# Editing a minibinder against a DjlA N-terminal domain protein

The target is a co-chaperone DjlA N-terminal domain-containing protein from Cytophagales.

Target sequence: MNTNEEVNTLDQSTAEPADLYMGLGSVAYALAKVDGRIQLAEMQTVKELLASVPHGDLALYAFFLRENCGETVEEAYAFGMRRFSNNRKGLTEPLKKQFINILIQIAQAHDDTSRKEQELIKRFRRDLRRL

Starting binder: SRRERLRRIFRDLLEAFASFLREAEESADDSGDEETRARQAYIAAIFKAVLKLMLEIMIAVRKREQ

Co-folded model of the target and the binder:
Amino acid sequence: MNTNEEVNTLDQSTAEPADLYMGLGSVAYALAKVDGRIQLAEMQTVKELLASVPHGDLALYAFFLRENCGETVEEAYAFGMRRFSNNRKGLTEPLKKQFINILIQIAQAHDDTSRKEQELIKRFRRDLRRL
Amino acid sequence: SRRERLRRIFRDLLEAFASFLREAEESADDSGDEETRARQAYIAAIFKAVLKLMLEIMIAVRKREQ
């Protein structure tokens, strides 16, 4: 029934830089992994949130390939920040806010955001300001 | 180990794809060149197919380790 929503999402995706959403997926992995094991509720939240963004398939590949190969938090975070540094024009202030909100929602997936997750989100806010 | 080699392949593949996407966006200025855009879309589709295959391989490898 919602074919028009899919068409509208495709129209938005032609206006949205795909490389930034690969970066989002990688930073989402870093956040979900920062406490070690990724919780089931976090995994479901990641699937739902990333599937709904422009280029969600790329964001999900960036997340799940890392989850399946066991990449470190720092490697995944660095990958994401490289995408953002290489496309500063595309990374608008509204998009930064959207990415931060997505990370907050992932961190809240099971009612308690850990200290490590809070610290990573603070780091992300700071690093995005300094681009 | 096999897992470490797969990790390096995934990392390098994701980095290459991200670099391709950035370069394609920068080269697609005001030209309106349909052949260039079609070729870039085709290459992006190949990257996605490879990423999908690699993910399927990693899932299968992980299941064997259970």
């Amino acid at each position: 029934m919602n074919t028009n929503e899919e068409v509208n999402t495709l129209d938005q995706s032609t206006a949205e830089p795909a490389d930034l959403y690969m970066g989002l997926g990688s930073v989402a992995y870093a956040l979900a992994k920062v406490d070690g094991r990724i919780q089931l509720a976090e995994m479901q939240t990641v699937k739902e949130l990333l599937a709904s963004v422009p280029h969600g398939d790329l964001a999900l590949y960036a997340f799940f390939l890392r989850e399946n190969c066991g990449e470190t938090v720092e490697e995944a975070y660095a990958f994401g920040m490289r995408r953002f540094s290489n496309n500063r024009k595309g990374l608008t202030e509204p998009l930064k806010k959207q990415f931060i909100n997505i990370l907050i929602q992932i961190a809240q997936a099971h009612d308690d955001t850990s200290r490590k997750e809070q610290e990573l989100i603070k780091r992300f806010r700071r690093d995005l300001r300094r681009l | 180990s096999r897992r470490e080699r797969l990790r390096r392949i995934f990392r390098d593949l994701l980095e290459a794809f991200a670099s391709f996407l950035r370069e394609a966006e920068e080269s697609a200025d005001d030209s309106g060149d349909e052949e260039t855009r079609a070729r870039q879309a085709y290459i992006a589709a190949i990257f996605k197919a490879v990423l999908k295959l690699m993910l399927e391989i990693m899932i299968a490898v992980r299941k064997r380790e259970q």

Every structure and every verdict on binding here comes from computation, not experiment.

## What do L51K, K52E and M58P do?

Predicted affinity is far lower than for the starting design, which remains the template for editing. Binder L51 and K52 originally rest against target Y61, and binder M58 against target N68 and C69. The variant cannot be placed reliably, so its contacts are unknown. Proline may disrupt the second helix, and lysine may be costly to bury.

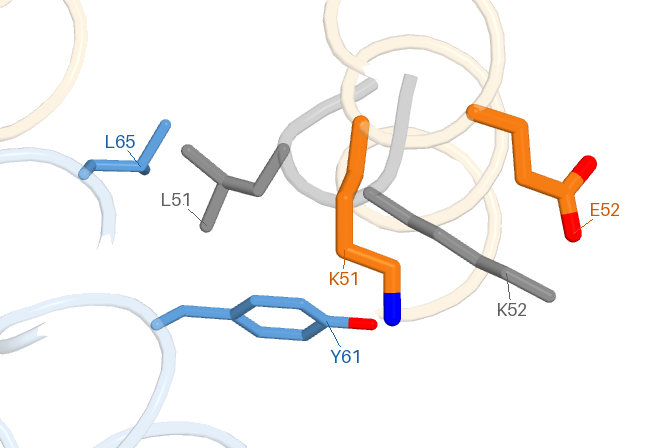
L51K and K52E overlaid on the earlier pose near target Y61 and L65, with old side chains gray, new ones orange and target residues blue. Only one of the repeated predictions is pictured each time, with dashes for its possible hydrogen bonds; the description keeps to bonds found in a majority of the models.

## How does L14Q fare?

L14Q is expected to enhance affinity, and it joins the template. On the binder's first helix, leucine touches target L65 and F79. Glutamine keeps F79, reaches target M22 and forms a hydrogen bond with target R66. The gain plausibly comes from an amide that bonds as leucine cannot while still filling the space.

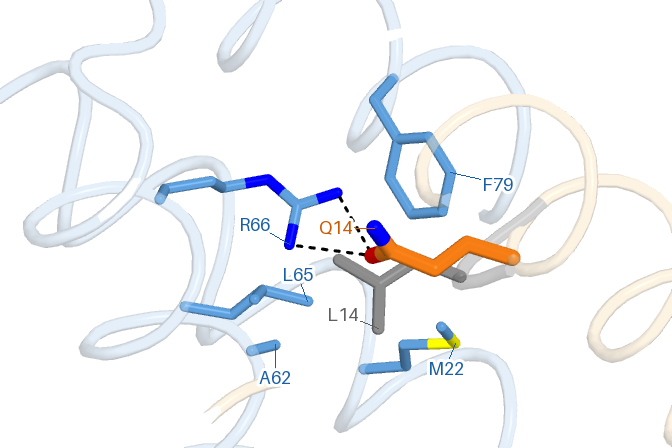
L14Q among target M22, A62, L65, R66 and F79.

## What about R7Q, L55F and M58F?

Together they are expected to reduce affinity sharply. Binder Q7 loses arginine's salt bridge to target E75. Binder F55 trades target N68 for Y61 and L65, while binder F58 keeps methionine's partners. The lost charge or the bulkier rings could be responsible.

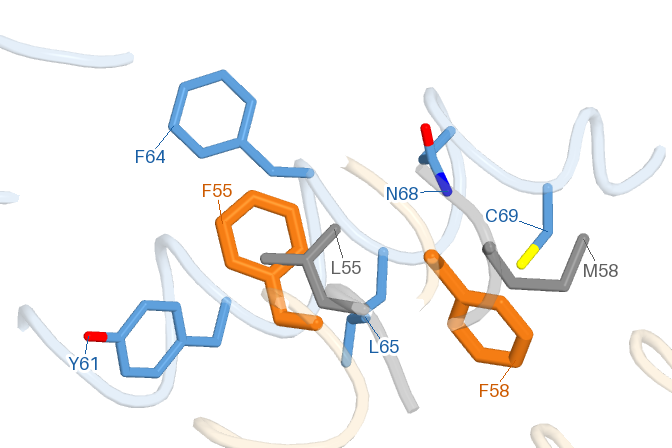
L55F and M58F beside target Y61, F64, L65, N68 and C69.

## Where do Q14I, K48L and L51F lead?

This variant's predicted affinity is much lower. Binder I14 cannot hydrogen-bond to target R66, and binder L48 gives up lysine's hydrogen bond to target H55 and salt bridge to D57. Binder F51 leaves target Y61 and L65 for L58. Nonpolar contact seems a poor substitute for these polar links, though no edit is isolated.

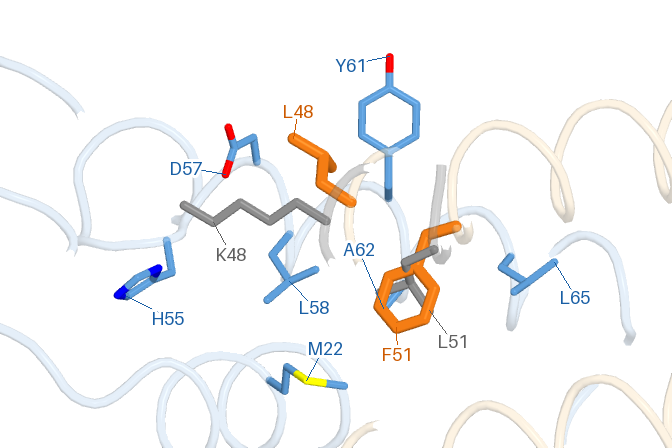
L51F and K48L with target M22, H55, D57, L58 and Y61.

## What happens with R2I, A44I and L53T?

Predicted affinity is higher, and all three edits enter the template. Binder A44 only grazes target A18, whereas the larger isoleucine settles against both target A18 and H55. Nearby, binder R37 and Q40 pick up target T14. Binder positions 2 and 53 have no lasting target contact before or after, so better filling at 44 is a likely but unproven explanation.

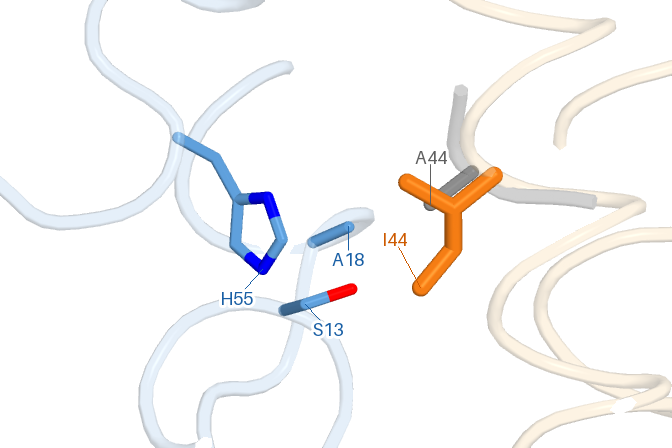
A44I near target S13, A18 and H55.

## How do E25R, L51F and L55F compare?

They are expected to reduce affinity greatly. Binder E25 touches target P17 and hydrogen-bonds to the backbone of target A18, but lies near the target's negatively charged D19. Arginine turns that mismatch into a salt bridge, yet binder R22 loses its own links to target D19 and N87, suggesting that the arginines compete. Both new phenylalanines meet target Y61 and L65 and may crowd that surface.

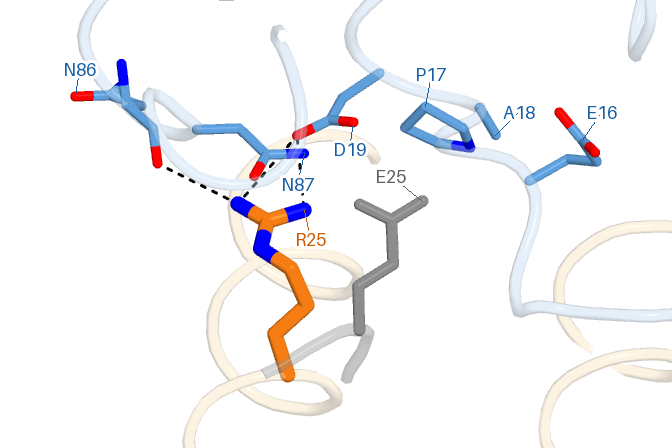
E25R with target P17, A18, D19, N86 and N87.

## What comes of R5E, E25S and A38R?

The result is lower predicted affinity. The short binder S25 loses glutamate's hold on target P17 and A18, and binder R22 again loses its bonds to target D19 and N87. Binder position 5 stays off the interface, while R38 merely brushes target V7. The contacts point toward E25S as the cause.

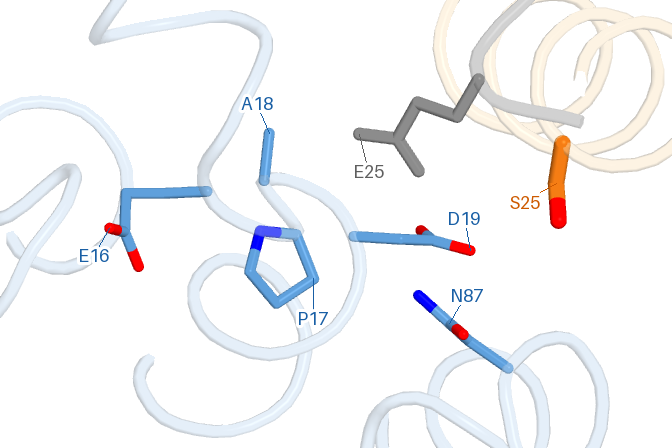
E25S near target P17, A18, D19 and N87.

## What do A18N, R22Y and K48H change?

Predicted affinity ends up far lower. Binder N18 forms a hydrogen bond with target R83, which alanine simply leaned on. However, binder Y22 loses the bonds to target D19 and N87, and binder H48 retains only target L58, letting go of H55 and D57. Losing positive charges opposite the target's aspartates probably outweighs the new bond.

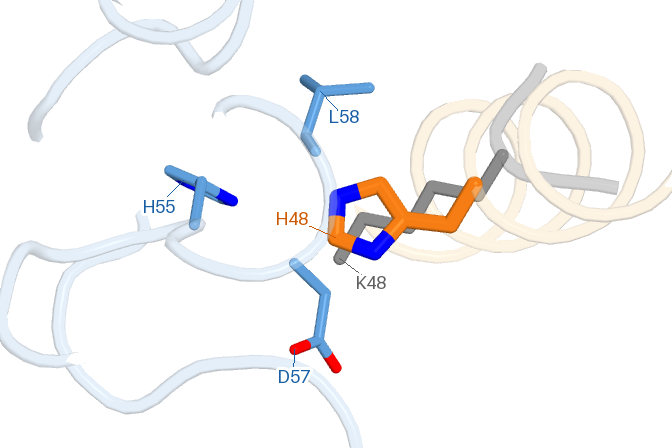
K48H beside target H55, D57 and L58.

## What does A38R do alone?

Predicted affinity is about the same, so the template keeps alanine. Binder A38 has no persistent partner, and arginine only skims target L10, apparently too lightly to matter.

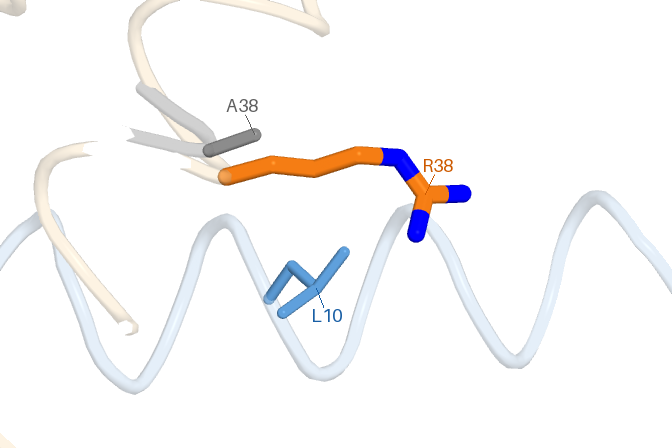
A38R near target L10.

## How about D29K?

D29K leaves predicted affinity essentially unchanged and is not adopted. Binder D29 makes no stable contact, and lysine just brushes target K89. The hydrogen bond from binder R22 to target N87 disappears, hinting that this link is dispensable.

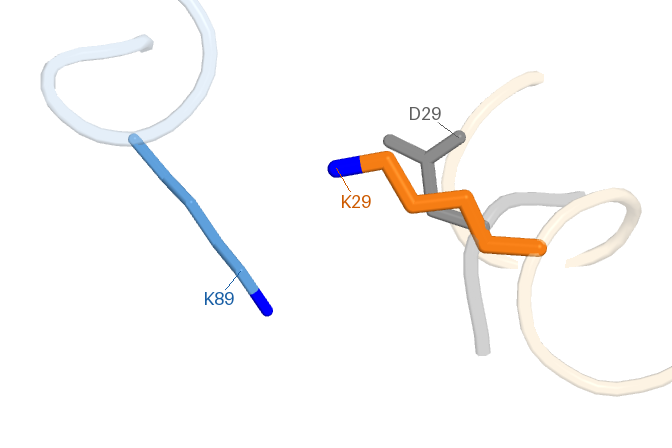
D29K near target K89.

## What follows from E15S, A18E and R62S?

This set is expected to reduce affinity substantially. Binder E18 gains a salt bridge to target R83, but binder S15 loses glutamate's bridges to target R82 and R83. Binder S62 also gives up arginine's bridge to target E67 and hydrogen bond to N68. The added charge pair seems unable to replace what the short, neutral serines remove.

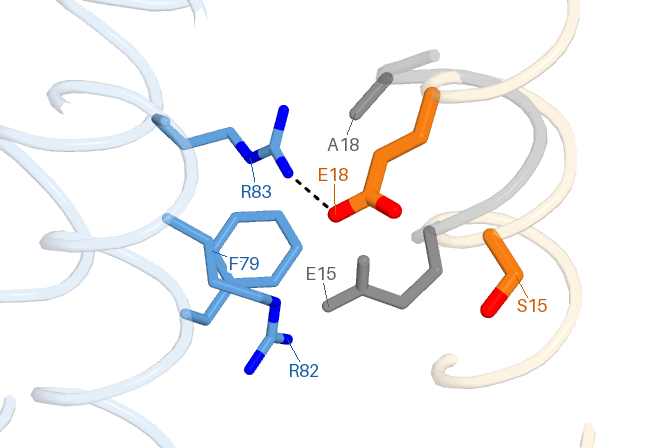
A18E and E15S with target F79, R82 and R83.

## What is the effect of R22G?

Predicted affinity is lower. Glycine has no side chain to reproduce binder R22's salt bridge to target D19 or its contacts with target N87. This single edit supports a role for the arginine, although glycine may also loosen the binder's helix.

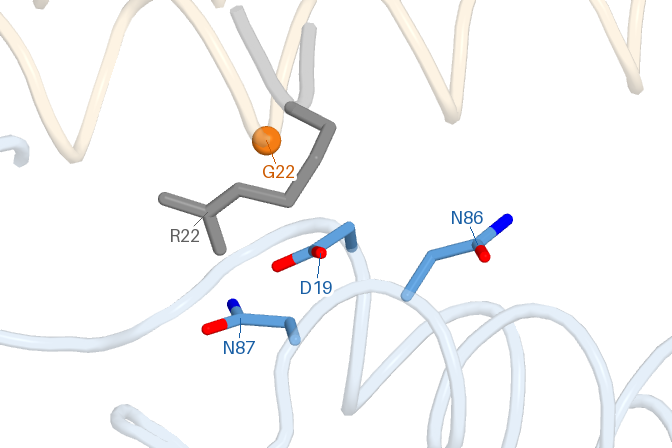
R22G beside target D19, N86 and N87.

## How do L21K, L55V and R62K fare?

The variant has much lower predicted affinity. Binder L21 sits against target A18 and D19, which lysine hardly reaches. Binder K62 keeps the hydrogen bond to target N68 but loses the salt bridge to E67, so matching a charge need not preserve a contact. Binder V55 adds target Y61 and L65 to leucine's contact with F64. Any of these edits could contribute.

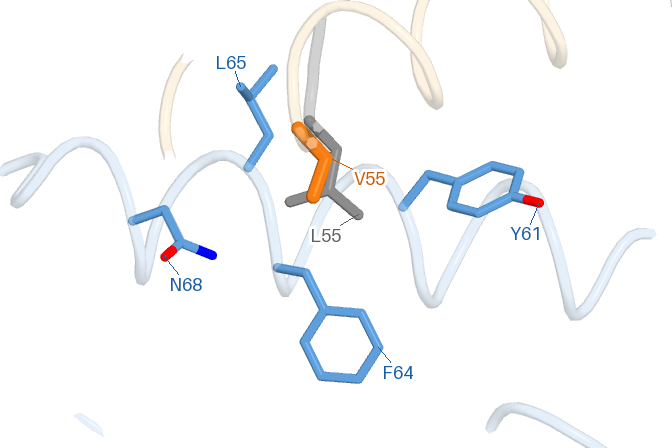
L55V among target Y61, F64, L65 and N68.

## What does R5E do alone?

Predicted affinity holds roughly level, and the template is unchanged. Neither side chain at binder position 5 engages the target. Since A38R is also neutral alone, E25S becomes the likeliest cause of their earlier joint decline, though a combined effect remains possible.

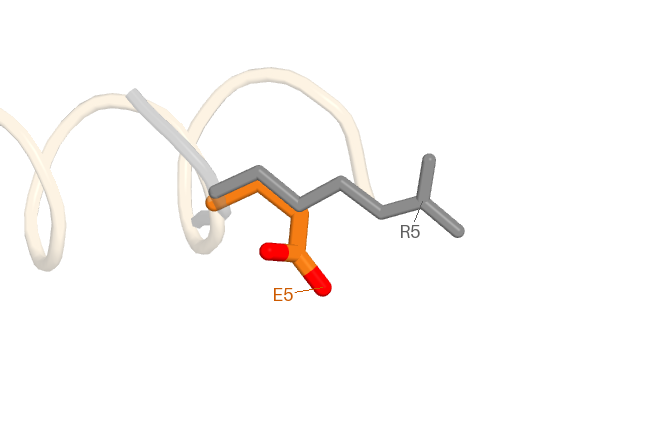
R5E, with no target residue close enough to draw.

## What happens with E15S, E25P and I44D?

These edits are expected to reduce affinity steeply. Binder S15 again loses the bridges to target R82 and R83. Binder P25 drops glutamate's contacts with target P17 and A18 and may distort the helix. Binder D44 keeps target H55 but loses target A18, a nonpolar neighbor that probably suits isoleucine better.

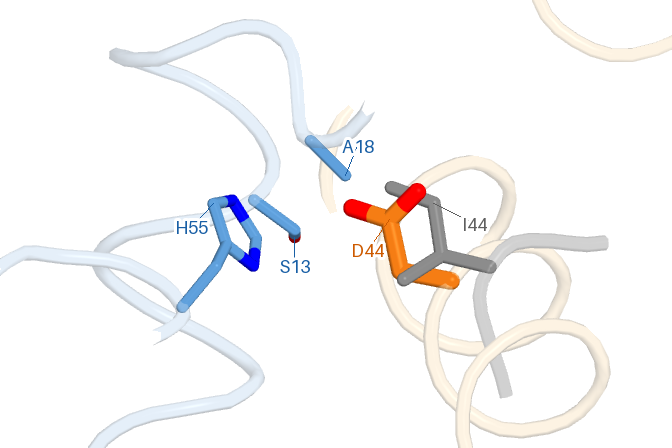
I44D near target S13, A18 and H55.

## How does Q40N compare?

There is little change in predicted affinity, and glutamine stays. The shorter asparagine loses binder Q40's packing and backbone hydrogen bond with target T14, and binder R37 lets go of that backbone too. These contacts appear to contribute little.

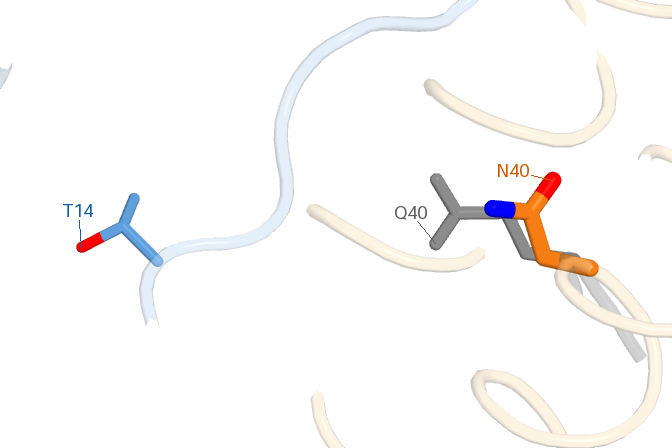
Q40N near target T14.

## What this target wants from a binder

The best design carries R2I, L14Q, A44I and L53T, and its predicted affinity is far higher than the starting design's.

Final binder: SIRERLRRIFRDLQEAFASFLREAEESADDSGDEETRARQAYIIAIFKAVLKTMLEIMIAVRKREQ

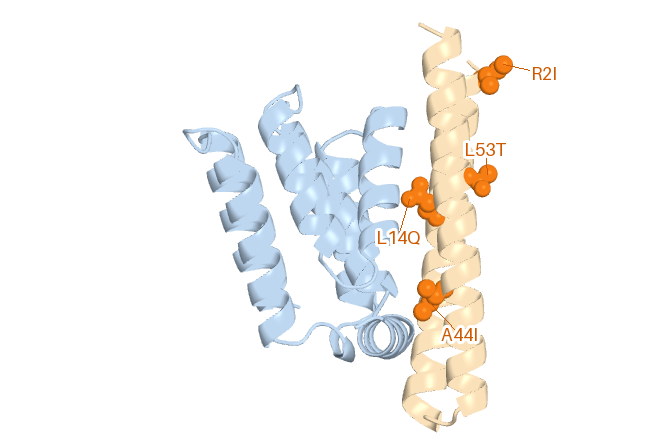
The final complex, with the target pale blue, the binder pale orange and side chains changed from the start as orange spheres.

The predictions favor a mix of nonpolar packing and matched polar groups. At binder position 14, they prefer glutamine, which lies against target M22 and F79 while bonding to R66. They also favor keeping the salt bridges: binder E15 with target R82 and R83, binder R22 with target D19, binder K48 with target D57, and binder R62 with target E67. Of these charged positions, only R22 is tested alone.

For packing, the favored design has isoleucine at binder position 44, leucines at 21, 51 and 55, and methionine at 58, covering target residues that include A18, M22, Y61, F64 and L65. Binder E25 also looks worth keeping despite its acidic neighbor. These preferences rest on grouped edits.

The predictions argue against prolines in the helices, phenylalanines at binder positions 51, 55 and 58, and giving up established salt bridges for new ones. They are largely indifferent to the edits tried at the binder's peripheral positions 5, 29, 38 and 40.